# A helical minibinder for thiamine-phosphate synthase

A glutamate on a helix of bacterial thiamine-phosphate synthase, the target here, meets a leucine, a tyrosine and an arginine from the starting binder. Aspartate-bearing loops lie to one side of it and a hydrophobic patch to the other. Every structure and binding effect described here is computed, and nothing has been measured.

Target sequence: MTRAPLDLSLYLVTDTDQCGERGLVCTVRDAIAGGVTTVQLRDPDASDDELVALGLLVRQVLDGTGVPLIVNDRVHLVDAIGADGVHVGQDDIPVEEARSLLGPSAYVGLSVHTLAQLDLARQHTDAIDYIGVGPVWATTSKANHAATIGIDGLRDIVRASPWPCVAIGGITADRASRLRHTGASGVAVISAICAQADAGAAAQGLVHAWQQP

Starting binder, 92 residues: MPSARRKRALDILIEAYDRLADGKPPDDPEGEELRREMRRHLAAMKRLFIRILKSEEDPDADEEELERDLKEFAEHFERLQALARRIRRRRR

Predicted complex (target, then binder):
């Protein structure tokens, strides 16, 4: 059985602190109404128990919407949350191991920052469903200090990639339209939705910007 | 909302937060204030949890009231998470 392709058009990565008083769960609900197509649950400071509880609440918001739920880093929590897959970075569990633990039905995404990393990932083509490519622009949303790759770096990786690519890092509505010509399948954002007073309007603005010819 | 698995996961989380709120810090008025605030949210969350469980067992339950209770539960949980993070950071 093959997995249905993910809709990477507008990929929300959560950040509990940035969601502020509205909270992460309400942010996800509002963002879905605005057009988010995939949600990654990310809260690196949460204990496993906390992340499972948060994931169960987010799962309830997403049920019936068709929007998949992806867990950041912690493969061992995917089943407990009832999530659809995992997204891992270069310093996390290897993608072949994540695939083995999750089986053939779950999604596995990988962060890729360089052509060298892309070349290494090609050795595991069947384990991976999509890659997150960036950071395109500077951002403070993640503690990871990977060097920015710019629009040209994104384009180079997308052209060489055997997987669908979602662009990430410093993306805002006015920047999103500049990425359409790169061949990326969509944009992933954190602060452009999480840090906004109206998450639904922010998501809708990103959808419109991404769809601009 | 919660199946038996979800109820078990939330019970474990509530118990973990109870232990954190009942900890005995040294003289730390700010930490004690955080724990008092945490206990208030935890009490509200426990009451909502009981209401939610009863509503899920009642075929005549008001779905709008259940949705409101779930939203309030999530709000209290996330405030507890933020408070717990602040308490843990004070020990560094």
């Amino acid at each position: 059985m093959t997995r249905a392709p993910l809709d990477l058009s507008l990929y929300l990565v959560t950040d509990t602190d940035q969601c502020g008083e509205r909270g992460l769960v309400c942010t996800v609900r509002d963002a879905i109404a605005g057009g988010v197509t995939t949600v990654q649950l990310r809260d690196p400071d949460a204990s496993d128990d906390e992340l499972v509880a948060l994931g169960l609440l987010v799962r309830q918001v997403l049920d019936g919407t068709g929007v998949p739920l992806i867990v950041n880093d912690r493969v061992h929590l995917v089943d407990a949350i009832g999530a659809d897959g995992v997204h891992v970075g270069q310093d996390d569990i290897p993608v072949e191991e994540a695939r083995s633990l999750l089986g053939p039905s779950a999604y596995v995404g990988l962060s890729v920052h360089t052509l060298a990393q892309l070349d290494l990932a090609r050795q595991h083509t069947d384990a991976i469903d999509y890659i997150g490519v960036g950071p395109v622009w500077a951002t403070t949303s993640k503690a990871n200090h990977a060097a920015t790759i710019g629009i040209d770096g994104l384009r180079d990786i997308v052209r060489a990639s055997p997987w669908p690519c979602v662009a990430i890092g410093g993306i805002t509505a006015d920047r999103a339209s500049r990425l359409r010509h790169t061949g990326a399948s969509g944009v992933a954002v954190i602060s452009a939705i999480c840090a906004q007073a109206d998450a639904g309007a922010a998501a809708q603005g990103l959808v419109h910007a991404w769809q601009q010819p | 909302m919660p199946s038996a698995r979800r109820k078990r996961a939330l019970d474990i989380l509530i118990e973990a937060y109870d232990r954190l709120a009942d900890g005995k810090p040294p003289d730390d008025p700010e930490g004690e204030e955080l724990r008092r605030e945490m206990r208030r949210h935890l009490a509200a969350m426990k009451r909502l949890f009981i209401r939610i469980l009863k509503s899920e067992e009642d075929p005549d339950a008001d779905e709008e009231e259940l949705e409101r209770d779930l939203k309030e539960f999530a709000e209290h949980f996330e405030r507890l998470q933020a408070l717990a993070r602040r308490i843990r950071r004070r020990r560094r």

The binder engages the target with helices 1 and 3. Changes always refer to the binder, and each variant is built on and compared with the reference, the best design so far.

## Around the target's Glu50

The first variant, p.Ala84Ser in helix 3, is disfavored by the calculation. Ala84 only grazes the target's Glu50, whereas serine hydrogen-bonds to it, and the binder's Leu13 gains packing against the target's Ala53. These gains do not explain the result, but they show that an added hydrogen bond need not improve predicted binding.

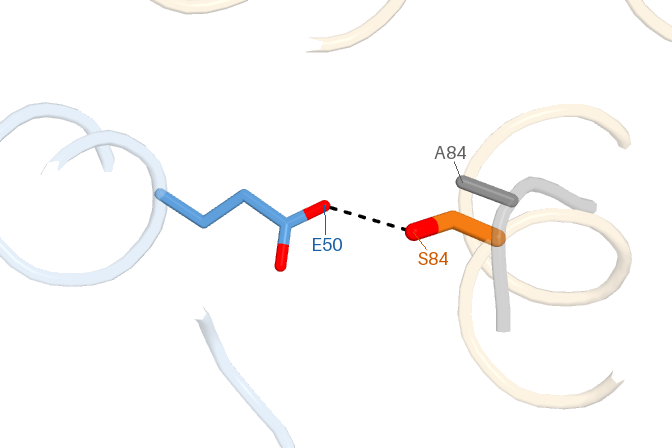
The p.Ala84Ser change beside the target's Glu50, with the old side chain gray, the new one orange and target residues blue. Only one of the repeated predictions is pictured each time, with dashes for its possible hydrogen bonds; only those that persist from model to model count as bonds in the text.

The calculation strongly disfavors p.Ala84Ile/p.Arg85Gln, which yields no reliable binding arrangement. In the reference, Arg85 forms salt bridges with the target's Asp17 and Asp43 and rests against Asp45. Glutamine removes that positive charge, while isoleucine adds nonpolar bulk near Glu50. Either could be responsible.

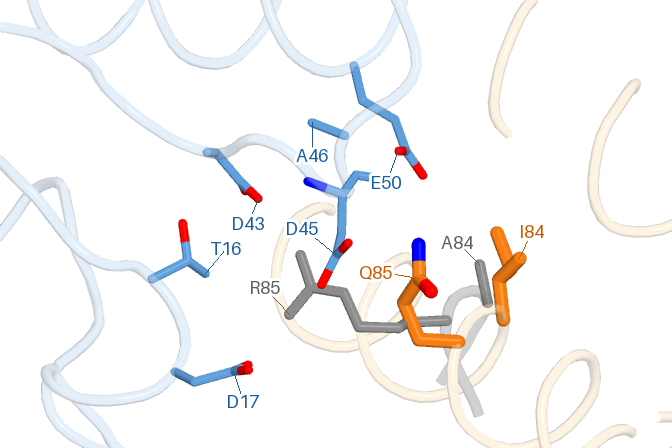
The p.Ala84Ile/p.Arg85Gln variant laid onto the reference pose, near the target's Asp17, Asp43, Asp45 and Glu50.

In helix 1, p.Tyr17Asp is also strongly disfavored. Tyr17 lies against the target's Glu50 and hydrogen-bonds to it, but with aspartate the binder cannot be placed with confidence. A short, negative side chain probably loses both interactions and may repel the glutamate.

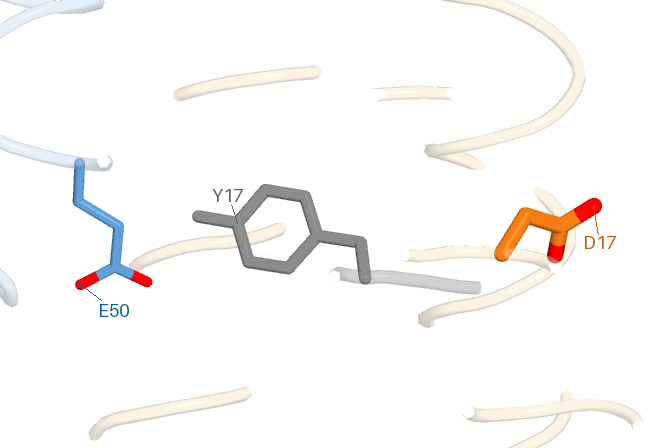
The p.Tyr17Asp variant laid onto the reference pose, with the target's Glu50.

## The middle of helix 3

With p.Phe77Tyr/p.Gln81Ser, the binder is heavily disfavored and its position becomes uncertain. Phe77 normally sits on the target's Ala53, Leu54 and Leu57, and Gln81 hydrogen-bonds to Asp43. Tyrosine may push a hydroxyl into a nonpolar patch, and serine may be too short to reach the aspartate, but this variant cannot separate the two effects.

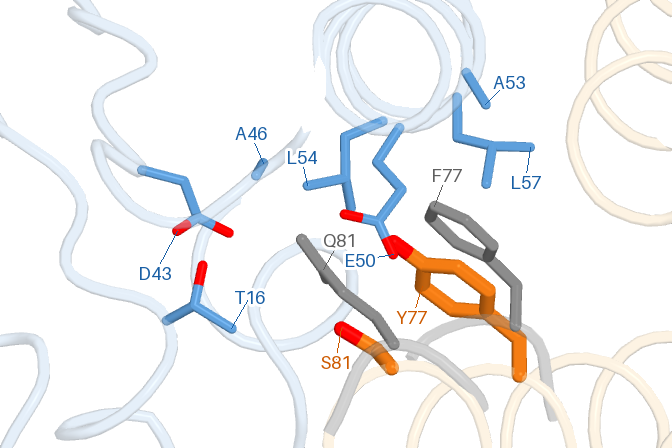
The p.Phe77Tyr/p.Gln81Ser changes, with target residues including Asp43, Ala53, Leu54 and Leu57.

## The margins of the interface

The helix 1 change p.Ile12Thr is favored by the calculation and enters the reference. Isoleucine and threonine both merely brush the target's Asp49, so the contacts offer no explanation. A smaller, more polar side chain may simply suit this charged edge.

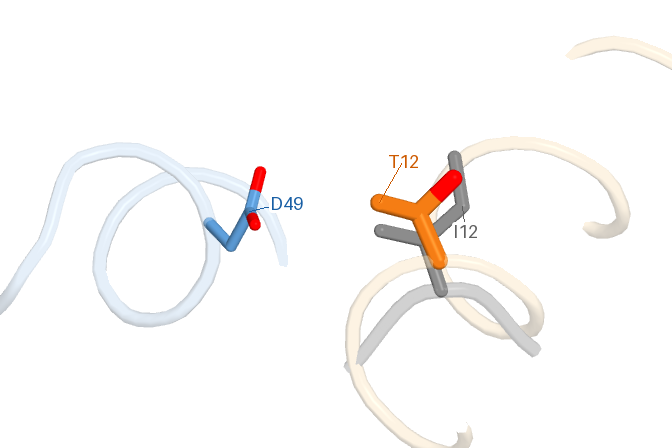
The p.Ile12Thr change next to the target's Asp49.

One turn further along, p.Ala16Tyr is disfavored. Neither side chain holds a steady contact with the target. A salt bridge that the current reference makes between the binder's Arg5 and the target's Asp79 disappears, which suggests an indirect effect of the larger ring.

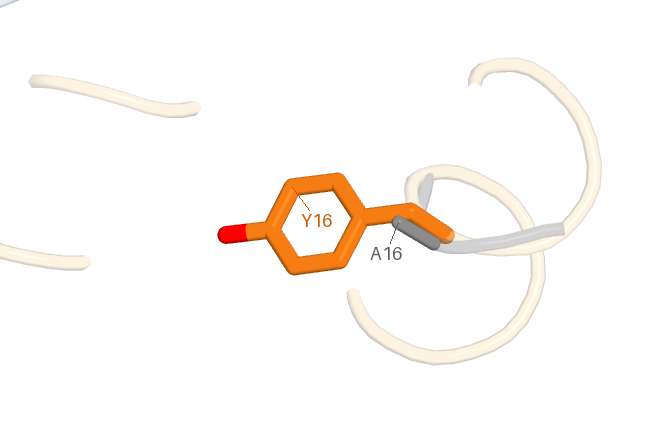
The p.Ala16Tyr change, with no target residue close enough to draw.

The calculation likewise disfavors p.Met1Ser/p.Ala16Tyr. Position 1, in the N-terminal loop, has no lasting target contact in either the reference or the variant. Tyr16 again stays clear of the target, and the Arg5 salt bridge is again lost.

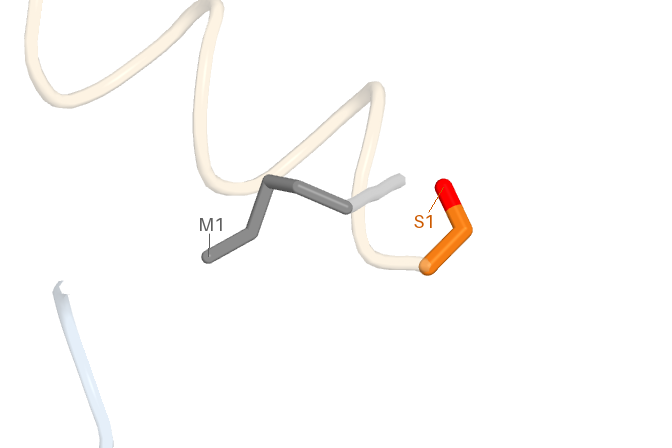
The p.Met1Ser change of the double variant, with the old binder laid onto the new pose and no target residue near enough to draw.

Alone, p.Met1Ser is essentially neutral, and the reference keeps methionine. Neither residue engages the target consistently here. This points to Tyr16 as the liability in the preceding pair.

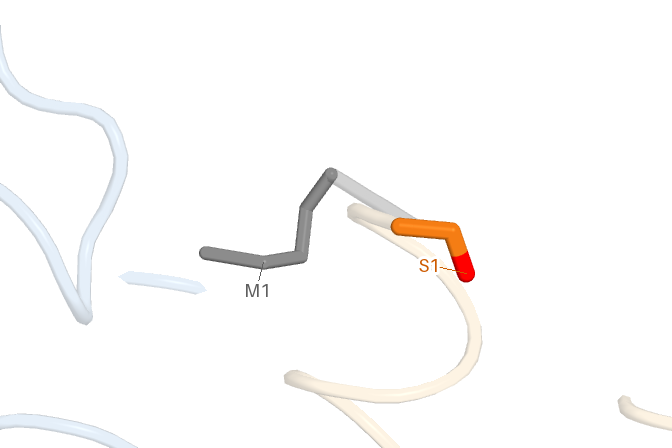
The p.Met1Ser change alone, with the old binder laid onto the new pose and no target residue within drawing range.

The combination p.Ala16Tyr/p.Leu66Tyr is strongly disfavored. Leu66, in helix 3, has no stable target contact, and its replacement only just reaches the target's Gln60, while Tyr16 still reaches nothing. The penalty exceeds that of Tyr16 alone, so the second ring appears to add a cost, for reasons the contacts do not reveal.

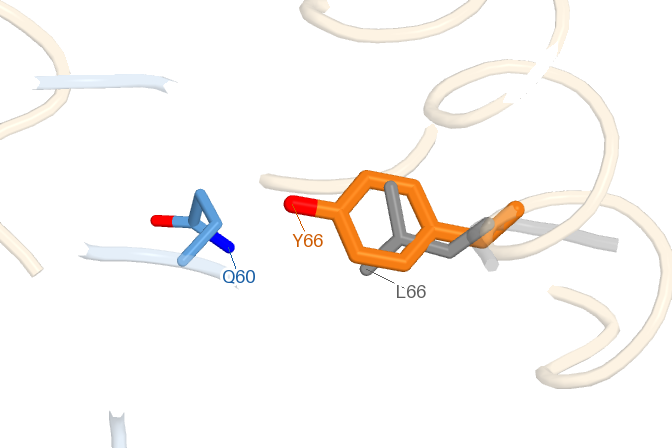
The p.Leu66Tyr change near the target's Gln60.

The calculation favors p.Arg5Ala/p.Ile87Tyr, and both changes are carried forward. Alanine gives up the salt bridge and backbone hydrogen bond that Arg5 makes with the target's Asp79. Position 87, in helix 3, has no steady target contact before or after. The contacts do not account for the gain, and neither change can be credited alone. The Arg5 bridge is dispensable in this combination, so its loss may not be what penalized Tyr16.

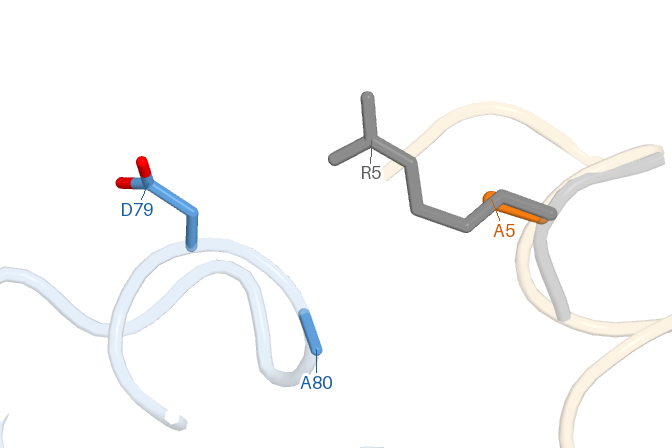
The p.Arg5Ala change, with the target's Asp79 and Ala80.

## Helix 3 along the hydrophobic patch

The change p.Gln81Ile is strongly disfavored by the calculation. Gln81 hydrogen-bonds to the target's Asp43 and lies against Glu50, whereas isoleucine, which has no side-chain donor, contacts Leu54 instead. The binder's Leu10, Lys71 and Phe73 also lose their packing against the target's Ala53, Arg29 and Leu57, respectively. Losing a polar anchor may unsettle the wider interface.

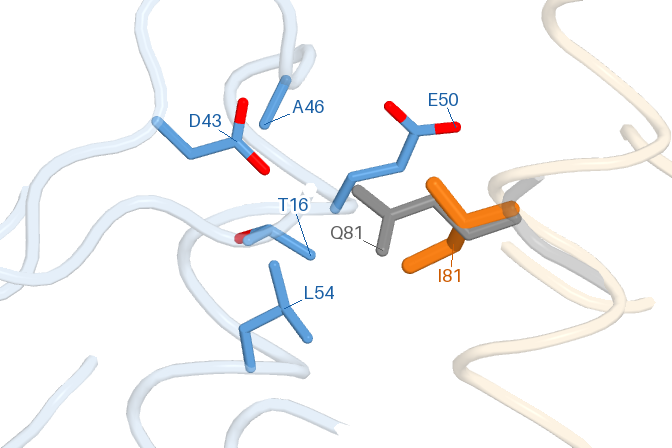
The p.Gln81Ile change among the target's Asp43, Glu50 and Leu54.

For p.Leu70Met the calculation shows no real preference, so leucine stays. Both side chains rest on the target's Gln60, although the binder's Lys71 loses touch with Arg29. This spot seems to accept either of two similarly sized nonpolar residues.

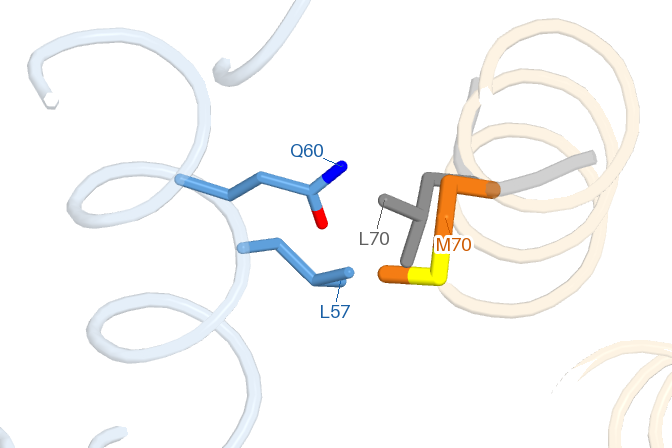
The p.Leu70Met change, with the target's Leu57 and Gln60.

One turn away, p.Ala74Val is disfavored. Valine touches the target's Val25 and Leu57 just as alanine does, but the binder's Leu70, Lys71 and Phe73 lose their contacts with Gln60, Arg29 and Leu57. The branched side chain plausibly acts as a wedge, holding this stretch of helix off the surface.

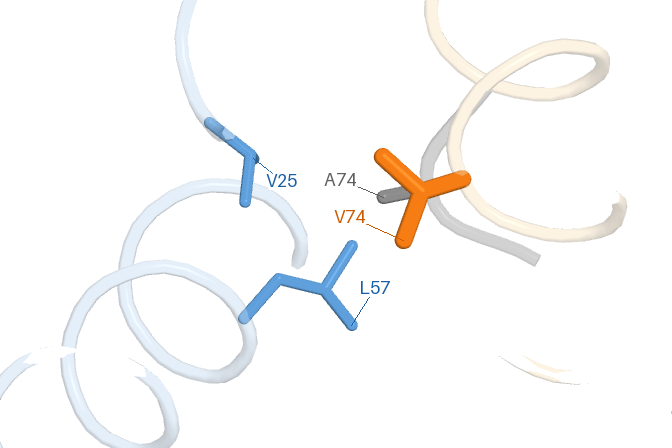
The p.Ala74Val change against the target's Val25 and Leu57.

The calculation heavily disfavors p.Glu78Asp, leaving no trustworthy model of the complex. Glu78 nestles against the target's Gly23, Leu24 and Leu54 and hydrogen-bonds to the backbone of Leu24 and Val25. Those residues begin a helix, where exposed backbone NH groups typically welcome a carboxylate. Aspartate keeps the charge but, one carbon shorter, probably cannot reach them.

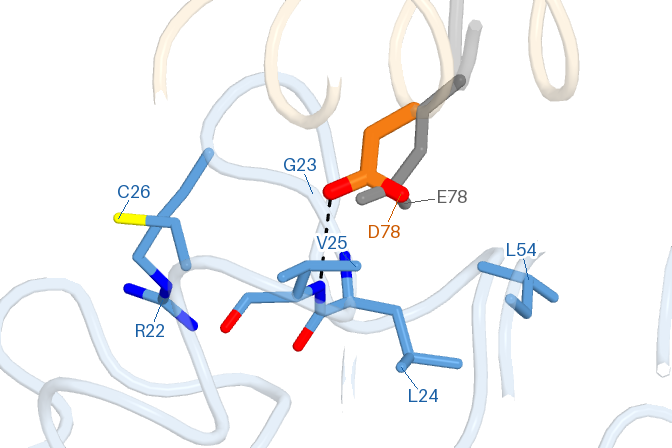
The p.Glu78Asp change, with the target's Arg22 to Cys26 and Leu54.

Another shortening, p.Gln81Asn, is strongly disfavored too. Asparagine retains the amide but only skims the target's Asp43 and Glu50, forfeiting glutamine's hydrogen bond. The binder gains packing from Glu78 to Val25 and a salt bridge from Arg85 to Asp45, while Lys71, Ala74 and Phe77 lose contact with the target's Arg29, Val25 and Glu50. Taken with the isoleucine and serine variants, this suggests that position 81 needs both reach and a hydrogen-bond donor.

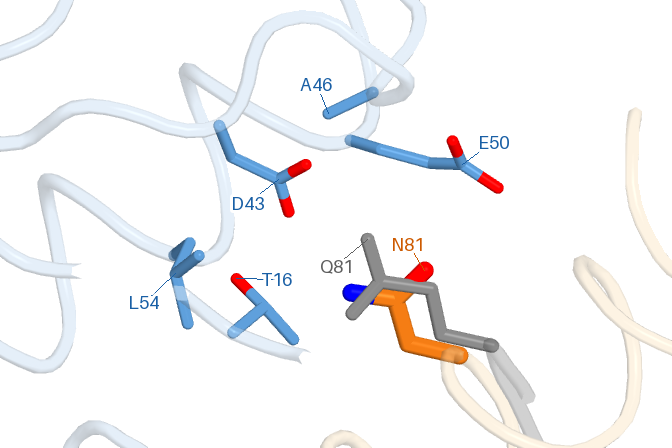
The p.Gln81Asn change, with target residues including Asp43 and Glu50.

## Helix 1 opposite the target's Val52

The variant p.Ala9Thr is disfavored by the calculation. Alanine lightly touches the target's Val52 and Leu56. Threonine presses more fully against Val52, but the binder's Arg6 loses its hydrogen bond to the target's Gln60. As at position 74, extra bulk may cost a neighboring contact.

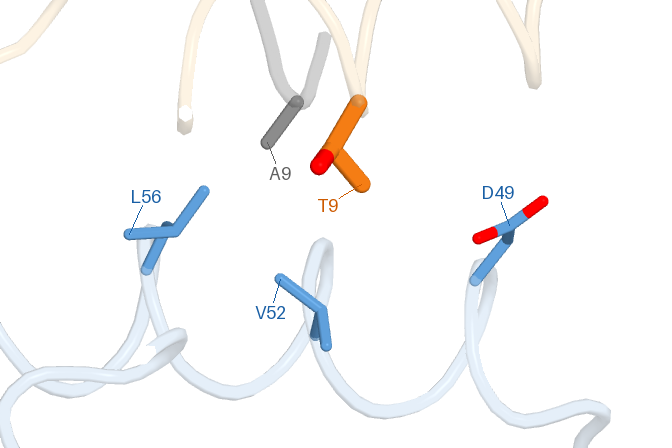
The p.Ala9Thr change facing the target's Asp49, Val52 and Leu56.

## The aspartate cluster

The calculation favors p.Arg85Lys, which becomes the reference. In the preceding reference, arginine forms a salt bridge with the target's Asp43 and lies against Asp45. Lysine keeps the Asp45 packing and forms salt bridges with Asp17 and Asp45 instead. Its compact charged tip may fit better between these carboxylates, leaving Asp43 to the binder's Gln81.

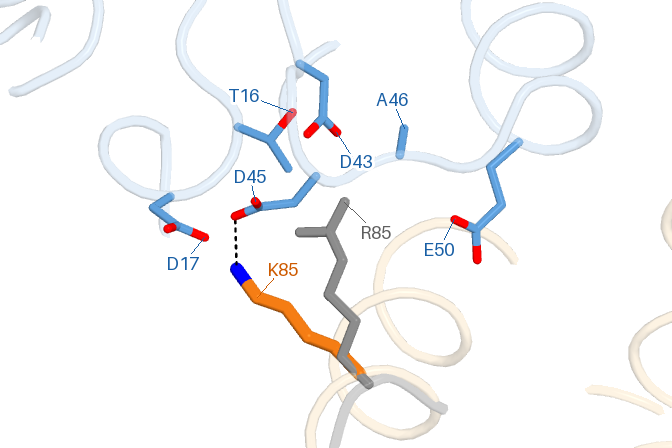
The p.Arg85Lys change among the target's Asp17, Asp43 and Asp45.

## The whole interface

The best design overall is p.Arg5Ala/p.Ile12Thr/p.Arg85Lys/p.Ile87Tyr. The calculation strongly favors it over the starting binder and models its interface with confidence.

Final binder: MPSAARKRALDTLIEAYDRLADGKPPDDPEGEELRREMRRHLAAMKRLFIRILKSEEDPDADEEELERDLKEFAEHFERLQALAKRYRRRRR

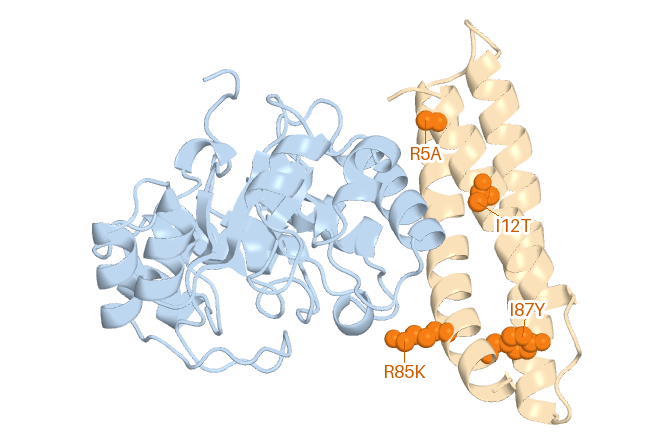
The final complex, with the target pale blue, the binder pale orange and side chains that differ from the start as orange spheres.

## What this target wants from a binder

The predictions favor polar side chains with the right reach: Glu78 for the backbone of the target's Leu24 and Val25, Gln81 for Asp43, and a positive residue at 85, preferably lysine, for the aspartate cluster. The target's Glu50 is served by the ring and hydroxyl of the binder's Tyr17 and by a salt bridge from Arg88, though Arg88 is never varied.

In the models, the binder's Phe77 covers the hydrophobic patch of Ala53, Leu54 and Leu57, supported by Leu10, Leu13 and Phe73. The predictions prefer alanine at binder positions 9, 16, 74 and 84, favor threonine over isoleucine at 12, and accept leucine or methionine at 70. They argue against shortening Glu78 or Gln81, making position 81 nonpolar, placing an acid at 17, or adding bulk where the helices already lie close to the target.